# Designing a nanobody against a Klebsiella DUF4365 protein

An exposed protein strand poses a double chemical problem: its backbone needs hydrogen-bond partners, while its side chains, some greasy and some charged, need compatible neighbours. Such a strand runs through this site on the DUF4365 domain-containing protein of Klebsiella pneumoniae.

Target sequence: GQVEFSFYLQLKGTTNPSFNSDGTLSFAFRCSTLNFYHSQEPLVMVAVVNLKDKMDEVYNCPIYYLWLDDEWFKIYEEKLKTQESITLRITIGQL

Starting nanobody: QVQLQESGGGLVQAGGSLRLSCAASGSTGTFFLMGWYRQAPGKQRELVAHSISGIGTNYADSVKGRFTISRDNAKNTVYLQMNSLKPEDTAVYYCNAYLQKSGNLFDRYWGQGTQVTVSS

The predicted pose of the binder on its target:
């Protein structure tokens, strides 16, 4: 095993998740923070943990995360420059 | 340097059980996330289970009720107990871990994999 890559993580938790009809979670991230992380590393991960208190009988705390790479930052450059925050639609975390 | 080493793979008949281990060495810290992914020939690598320190666990739907992930943080080791194995579980199983370096900067690591083969 060896380091695949380094990345910055912006981890958030919410007790009141805002779900879309397609099952994605909407969450706003501060653009200045995302830009700062990307200035340091090419990869940034944003993650939102659903902390709603319905963790019944099973350890199922779903993490919704999205990898943001150079191409993503290029595509959203204008919004990242002009807005205080950017709202992302995040699917449940996979690879 | 951090190293992840999987063990416990092998050949087992359908309905049987295996327990995989992944030991992390070269770090004195606690990993934020440790988990298992698998890759069958000709398929993409897929999540099996991961354990997030202090929060909980996620399982793929295909393994819920059959597989159990657990951690021993003192040993920086994650385990996967696999029960009621099916031929569809045949794959190389990879350990995955995220280690906090400083502040919000993390390293992502993979192990080298261990083969699990379930015969019918």
């Amino acid at each position: 095993g060896q380091v695949e890559f380094s990345f910055y993580l912006q981890l958030k938790g919410t007790t009141n998740p805002s779900f879309n009809s397609d099952g994605t979670l909407s969450f706003a991230f501060r653009c200045s923070t995302l830009n700062f992380y990307h200035s340091q590393e090419p990869l940034v991960m944003v993650a939102v943990v659903n902390l709603k208190d319905k963790m019944d009988e099973v350890y199922n705390c779903p993490i919704y995360y999205l990898w943001l790479d150079d191409e993503w930052f290029k595509i959203y450059e204008e919004k990242l420059k002009t807005q205080e925050s950017i709202t992302l639609r995040i699917t449940i975390g996979q690879l | 340097q951090v190293q992840l080493q999987e063990s416990g793979g092998g050949l087992v008949q359908a309905g049987g059980s295996l327990r995989l281990s992944c030991a992390a060495s070269g770090s004195t810290g606690t990993f934020f996330l440790m988990g298992w992914y698998r890759q069958a020939p000709g398929k993409q690598r897929e999540l099996v289970a991961h354990s997030i320190s202090g929060i909980g666990t996620n399982y793929a739907d295909s393994v819920k009720g059959r597989f159990t992930i657990s951690r021993d943080n003192a040993k920086n080791t994650v385990y996967l107990q696999m029960n009621s194995l099916k031929p569809e579980d045949t794959a190389v199983y990879y350990c995955n871990a995220y280690l906090q370096k400083s502040g919000n900067l993390f390293d992502r690591y993979w192990g080298q994999g261990t083969q699990v083969t379930v015969s019918s």

All structures and outcomes here are model predictions, with no experimental test behind them. Numbering is sequential along each chain and follows no antibody scheme.

The binder's CDR3 loop pairs with the target strand from Glu4 to Leu9, while CDR1 and CDR2 cover nearby hydrophobic residues. Every replacement is in the binder. Each candidate is built on and compared with the reference, the best design so far.

## 1. Position 104

What does changing asparagine 104 to aspartate do in CDR3?

Prediction: It makes no appreciable difference and is not kept. The similarly shaped aspartate preserves the backbone hydrogen bond to target Leu9 and the hydrogen bond to target Tyr37, and adds contact with target Tyr8.

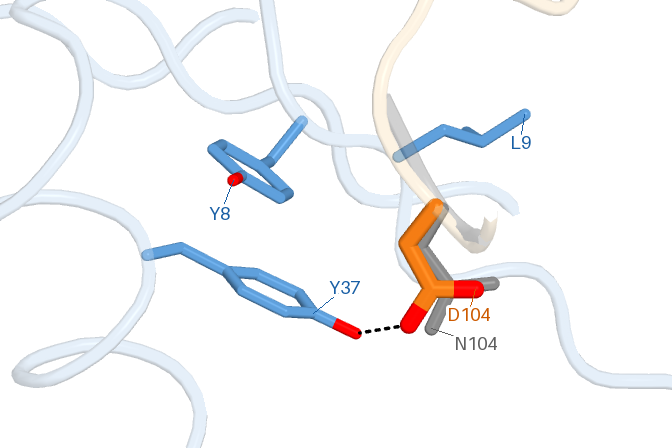
Asparagine 104 to aspartate near target Tyr8, Leu9 and Tyr37, with the old side chain gray, the new orange and the target's residues blue. These views use one predicted model apiece and draw its polar contacts as dashes; the text follows the consensus of the predictions, so the two can differ.

## 2. Positions 101, 105 and 109

How does CDR3 respond to lysine 101 to glycine, leucine 105 to lysine and tyrosine 109 to tryptophan?

Prediction: The candidate underperforms badly in silico. In the reference, Lys101 grazes target Ser6, Leu105 rests against target Tyr8 and Glu41, and Tyr109 meets target Gln2 and Val3. The candidate has no reliable docked arrangement, and the blame cannot be divided.

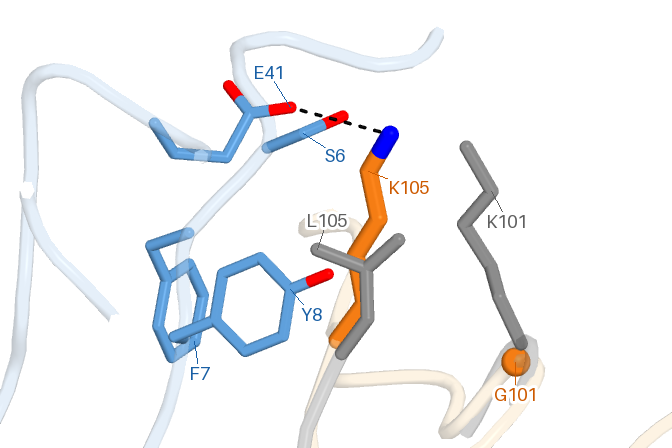
Leucine 105 to lysine and lysine 101 to glycine, with target Ser6, Phe7, Tyr8 and Glu41.

## 3. Position 52

What follows from isoleucine 52 to arginine in CDR2?

Prediction: This is expected to hurt greatly. Ile52 lies against target Ile63, whereas with arginine the model cannot place the binder confidently. A long, charged side chain probably suits this greasy spot poorly.

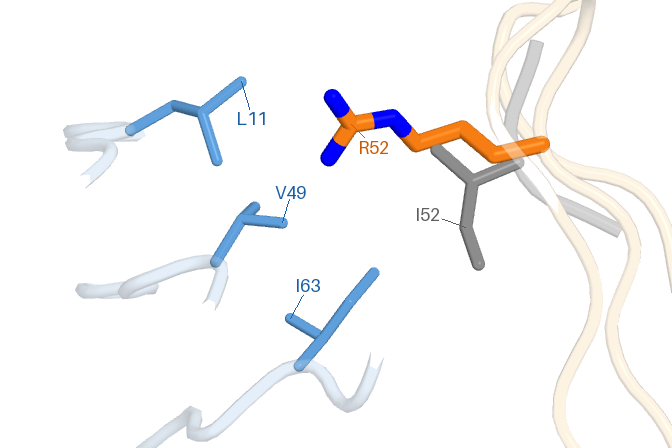
Isoleucine 52 to arginine, laid onto the reference pose, with target Leu11, Val49 and Ile63.

## 4. Positions 101 and 104

What about lysine 101 to arginine with asparagine 104 to tyrosine, both in CDR3?

Prediction: The pair underperforms in silico. Arg101 gains a hydrogen bond to target Ser6, but Tyr104, though still paired with target Leu9, loses the one to target Tyr37. That loss may matter, although contacts also shift elsewhere and neither replacement is isolated.

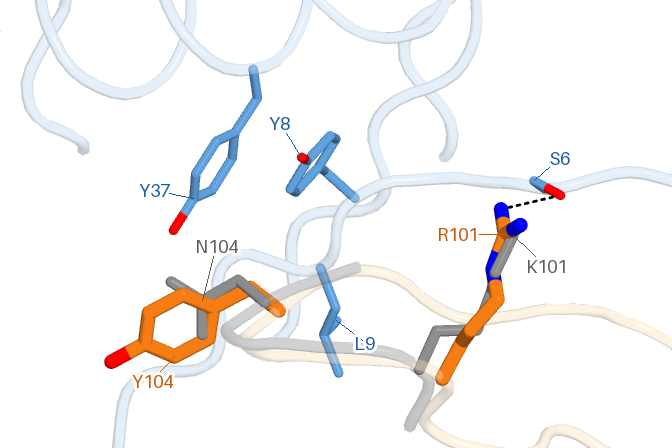
Asparagine 104 to tyrosine and lysine 101 to arginine, with target Ser6, Tyr8, Leu9 and Tyr37.

## 5. Position 108

How does arginine 108 to tryptophan fare in CDR3?

Prediction: It is expected to hurt severely. Arg108 pairs through its backbone with target Glu4 and Phe5, forms a salt bridge with that glutamate, and touches target Phe5, Phe7 and Trp67. Tryptophan leaves no dependable pose, perhaps because its rigid rings cannot fit beside the paired strands.

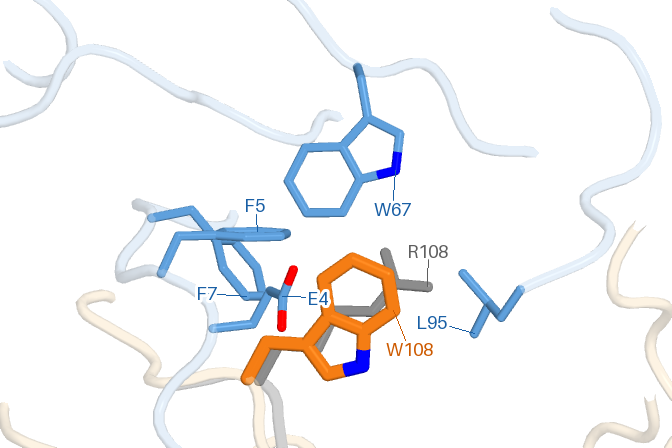
Arginine 108 to tryptophan, with target Glu4, Phe5, Phe7, Trp67 and Leu95.

## 6. Positions 55, 58 and 107

What comes of isoleucine 55 to phenylalanine and asparagine 58 to methionine in CDR2, plus aspartate 107 to asparagine in CDR3?

Prediction: The result is roughly level, so the reference stands. Phe55 keeps contact with target Val49, reaches target Leu11 and pairs with the backbone of target Cys61. The previously marginal position 58 now meets target Ile92, while Asn107 retains aspartate's contacts with target Val3 and Ser6. Binder Thr57 loses its hydrogen bonds to target Tyr59, possibly offsetting the gains.

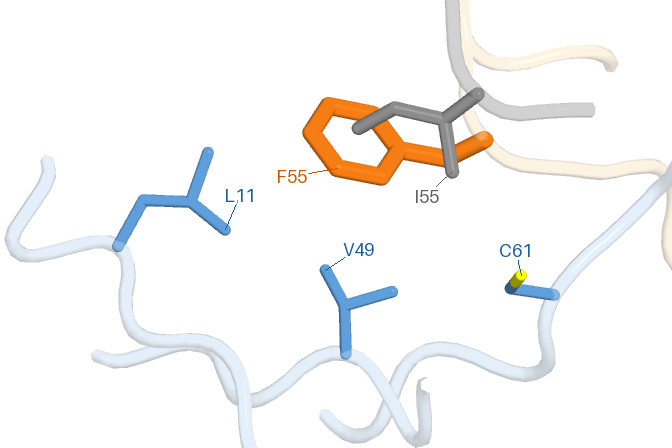
Isoleucine 55 to phenylalanine, with target Leu11, Val49 and Cys61.

## 7. Positions 104, 106 and 108

What if CDR3 takes asparagine 104 to aspartate, phenylalanine 106 to tyrosine and arginine 108 to serine?

Prediction: The candidate outperforms in silico and becomes the reference. Asp104 behaves as before, and Tyr106 preserves phenylalanine's contacts with target Phe7 and Leu9. Ser108 gives up the salt bridge and some packing but keeps its backbone pairing with target Glu4 and Phe5. A small residue may let the strands settle together, although the contacts show no clear source for the gain.

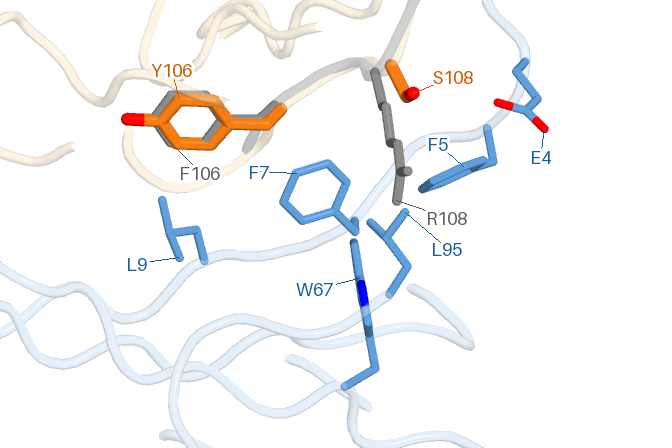
Arginine 108 to serine and phenylalanine 106 to tyrosine, with target Glu4, Phe5, Phe7, Leu9, Trp67 and Leu95.

## 8. Positions 32 and 106

What is the effect of phenylalanine 32 to leucine in CDR1 with tyrosine 106 to isoleucine in CDR3?

Prediction: Together they are expected to hurt. Position 32 still touches target Leu9 and Leu11, and position 106 still touches target Phe7 and Leu9. Unchanged partners explain little, but the smaller side chains may cover this hydrophobic surface less fully than rings.

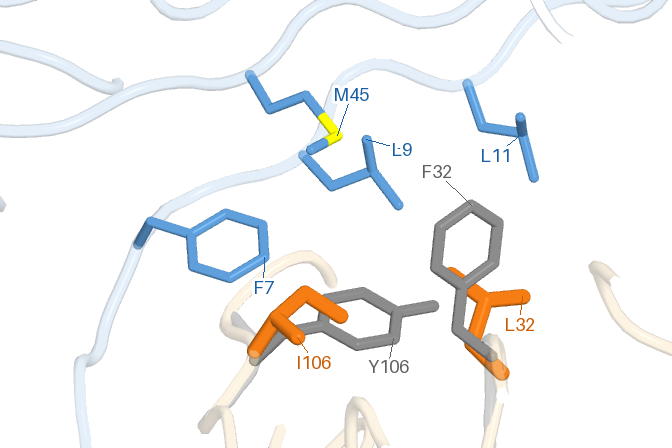
Tyrosine 106 to isoleucine and phenylalanine 32 to leucine, with target Phe7, Leu9, Leu11 and Met45.

## 9. Position 108

Where does serine 108 to methionine lead in CDR3?

Prediction: This candidate underperforms in silico. Met108 stays paired with target Phe5, but both it and binder Trp110 lose hydrogen bonds to target Glu4. The extra bulk may disturb this end of the pairing.

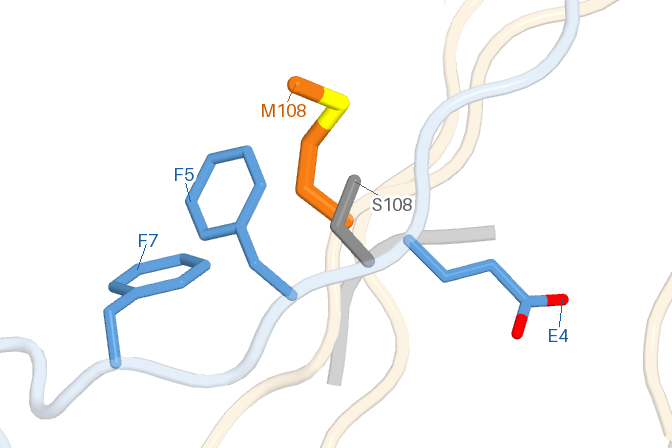
Serine 108 to methionine, with target Glu4, Phe5 and Phe7.

## 10. Positions 32 and 107

What happens with phenylalanine 32 to tryptophan in CDR1 and aspartate 107 to methionine in CDR3?

Prediction: The pair is expected to help, and both enter the reference. Trp32 keeps target Leu9 and Leu11 and extends to target Ile63. Met107 trades aspartate's contact with target Val3 and hydrogen bond to target Ser6 for packing along target Glu4, Phe5 and Ser6. Broader nonpolar coverage could explain the gain, from either position or both.

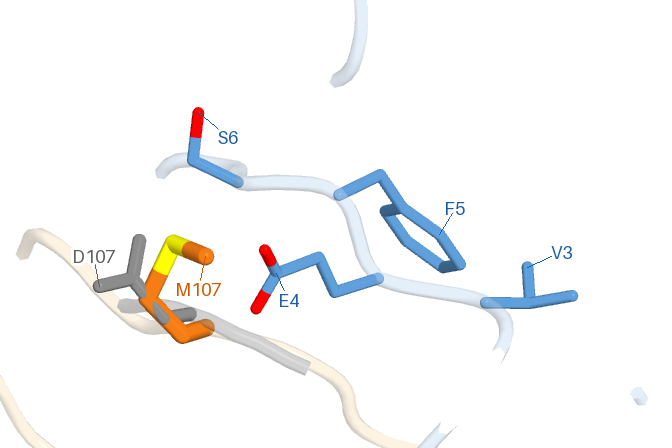
Aspartate 107 to methionine, with target Val3, Glu4, Phe5 and Ser6.

## 11. Positions 30 and 104

How do threonine 30 to isoleucine in CDR1 and aspartate 104 to asparagine in CDR3 compare?

Prediction: Little changes, and neither is kept. Position 30 makes no lasting target contact in either form. Asn104 lets go of target Tyr8 but retains the hydrogen bonds to target Leu9 and Tyr37, again suggesting that charge matters little here.

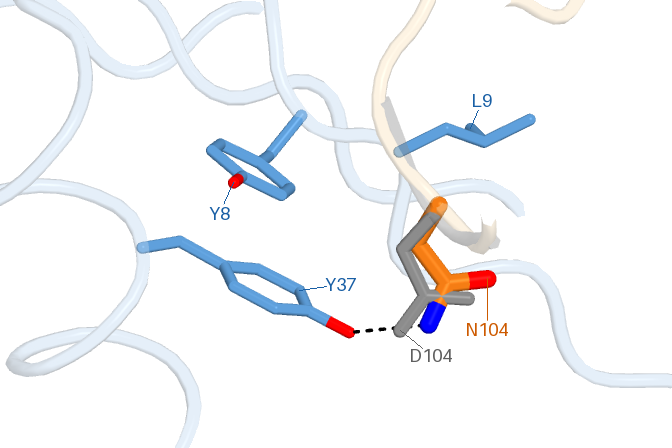
Aspartate 104 to asparagine, with target Tyr8, Leu9 and Tyr37.

## 12. Position 98

What does tyrosine 98 to isoleucine do in CDR3?

Prediction: It outperforms in silico and is carried into the reference. Tyr98 touches target Phe7, Met45 and Trp67, while isoleucine keeps only the phenylalanine. Elsewhere, binder Val2 gains a backbone hydrogen bond to target Gln2, and binder Ile55 packs against target Cys61. The compact side chain may allow the whole nanobody to sit better.

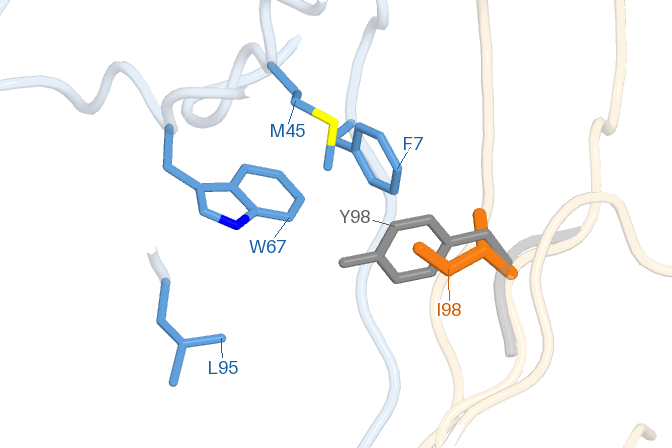
Tyrosine 98 to isoleucine, with target Phe7, Met45, Trp67 and Leu95.

## 13. Positions 54, 55 and 108

What results from glycine 54 to methionine and isoleucine 55 to valine in CDR2, with serine 108 to arginine in CDR3?

Prediction: The combination is expected to hurt. Met54 leans on target Tyr59, which glycine only brushes, and Val55 shifts some packing from target Cys61 to Ile63. Arg108 reaches the backbone of target Leu95 but loses target Phe7 and does not recover its salt bridge. Binder Val2 also loses its bond to target Gln2. Bulk at 108 is a plausible but unproven cause.

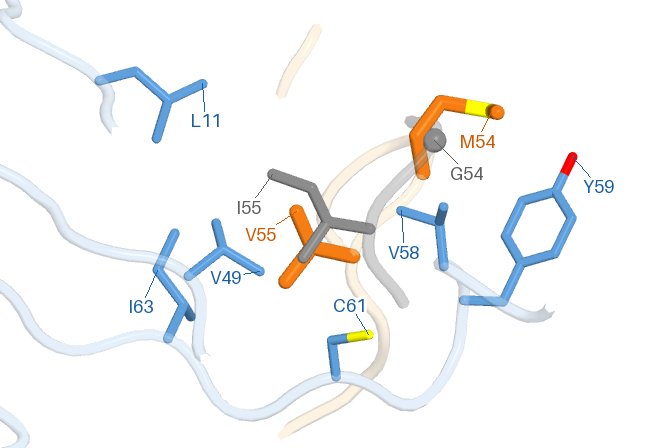
Isoleucine 55 to valine and glycine 54 to methionine, with target Leu11, Val49, Val58, Tyr59, Cys61 and Ile63.

## 14. Positions 55 and 105

What about isoleucine 55 to tryptophan in CDR2 alongside leucine 105 to aspartate in CDR3?

Prediction: The candidate underperforms by a wide margin in silico. Trp55 touches target Leu11 and Val49 but loses the backbone pairing with target Asn60 and Cys61. Asp105 stays against target Tyr8 while putting a negative charge beside target Glu41, where leucine packs. Lost pairing and repulsion could each contribute.

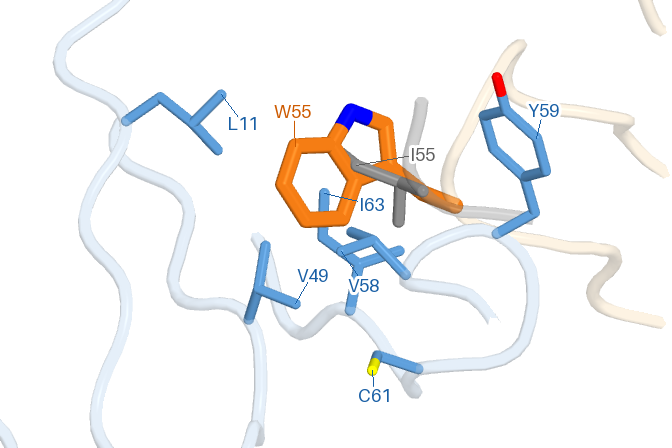
Isoleucine 55 to tryptophan, with target Leu11, Val49, Val58, Tyr59, Cys61 and Ile63.

## 15. Position 107

How does methionine 107 to leucine fare in CDR3?

Prediction: The replacement is expected to hurt. Methionine touches target Phe5 and Ser6, whereas leucine keeps only the serine, and binder Val2 loses its bond to target Gln2. An unbranched, flexible chain may follow the strand better, so hydrophobicity alone seems insufficient.

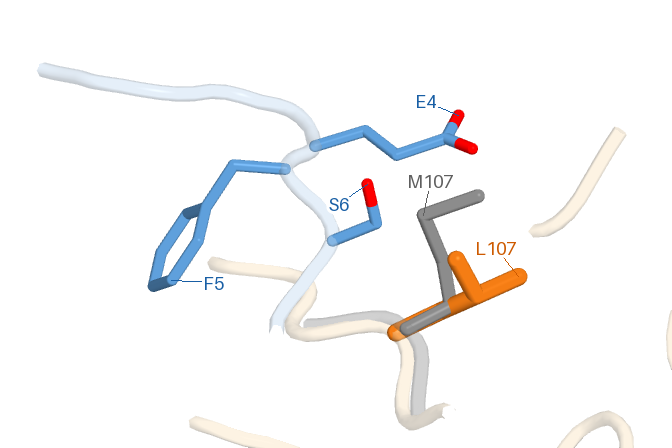
Methionine 107 to leucine, with target Glu4, Phe5 and Ser6.

## 16. Position 55

What does isoleucine 55 to valine do on its own in CDR2?

Prediction: Performance is about equal, and isoleucine stays. Valine preserves packing with target Val49 and Cys61 and the backbone bond to that cysteine, though not the one to target Asn60. This suggests that candidate 13 suffers mainly from its replacements at 54 or 108.

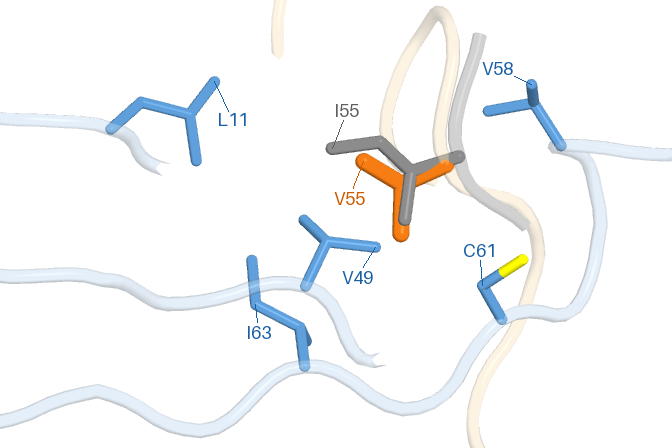
Isoleucine 55 to valine, with target Leu11, Val49, Val58, Cys61 and Ile63.

## What this target wants

The best design is candidate 12, which carries Trp32, Ile98, Asp104, Tyr106, Met107 and Ser108. It far outperforms the start in silico, and its interface is modelled with confidence.

Final nanobody: QVQLQESGGGLVQAGGSLRLSCAASGSTGTFWLMGWYRQAPGKQRELVAHSISGIGTNYADSVKGRFTISRDNAKNTVYLQMNSLKPEDTAVYYCNAILQKSGDLYMSYWGQGTQVTVSS

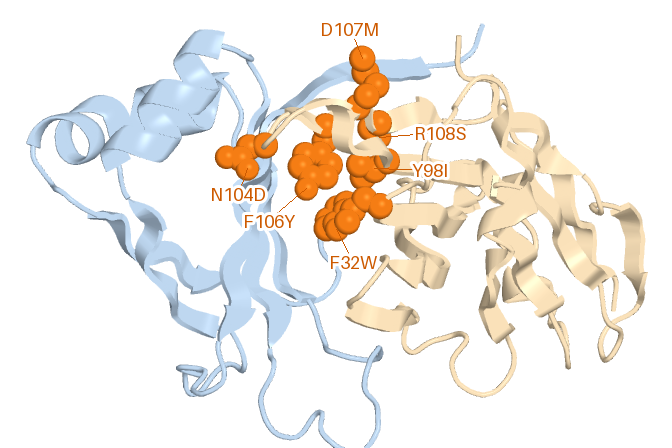
The final complex, with the target pale blue, the binder pale orange and side chains that differ from the start as orange spheres.

The predictions favor a CDR3 whose backbone pairs with target Leu9, Phe7 and Phe5 through binder positions 104, 106 and 108. At 104 they favor aspartate or asparagine, either of which hydrogen-bonds to target Tyr37. At 107 methionine is preferred to leucine, at 108 a small serine, and at 98 a compact isoleucine against target Phe7.

Around this pairing, the predictions favor hydrophobic cover: isoleucine at 52 on target Ile63, and isoleucine or valine at 55 on target Val49 and Cys61. Aromatic rings at 32 and 106 over target Leu9, and leucine at 105 beside target Tyr8, are supported only by combined replacements.

The clearest things to avoid are arginine at 52 and tryptophan or methionine at 108. Charge at 105, tyrosine at 104 and tryptophan at 55 are also suspect, though never tried alone. Throughout, a side chain's fit with the backbone pairing appears to matter more than how many neighbours it touches.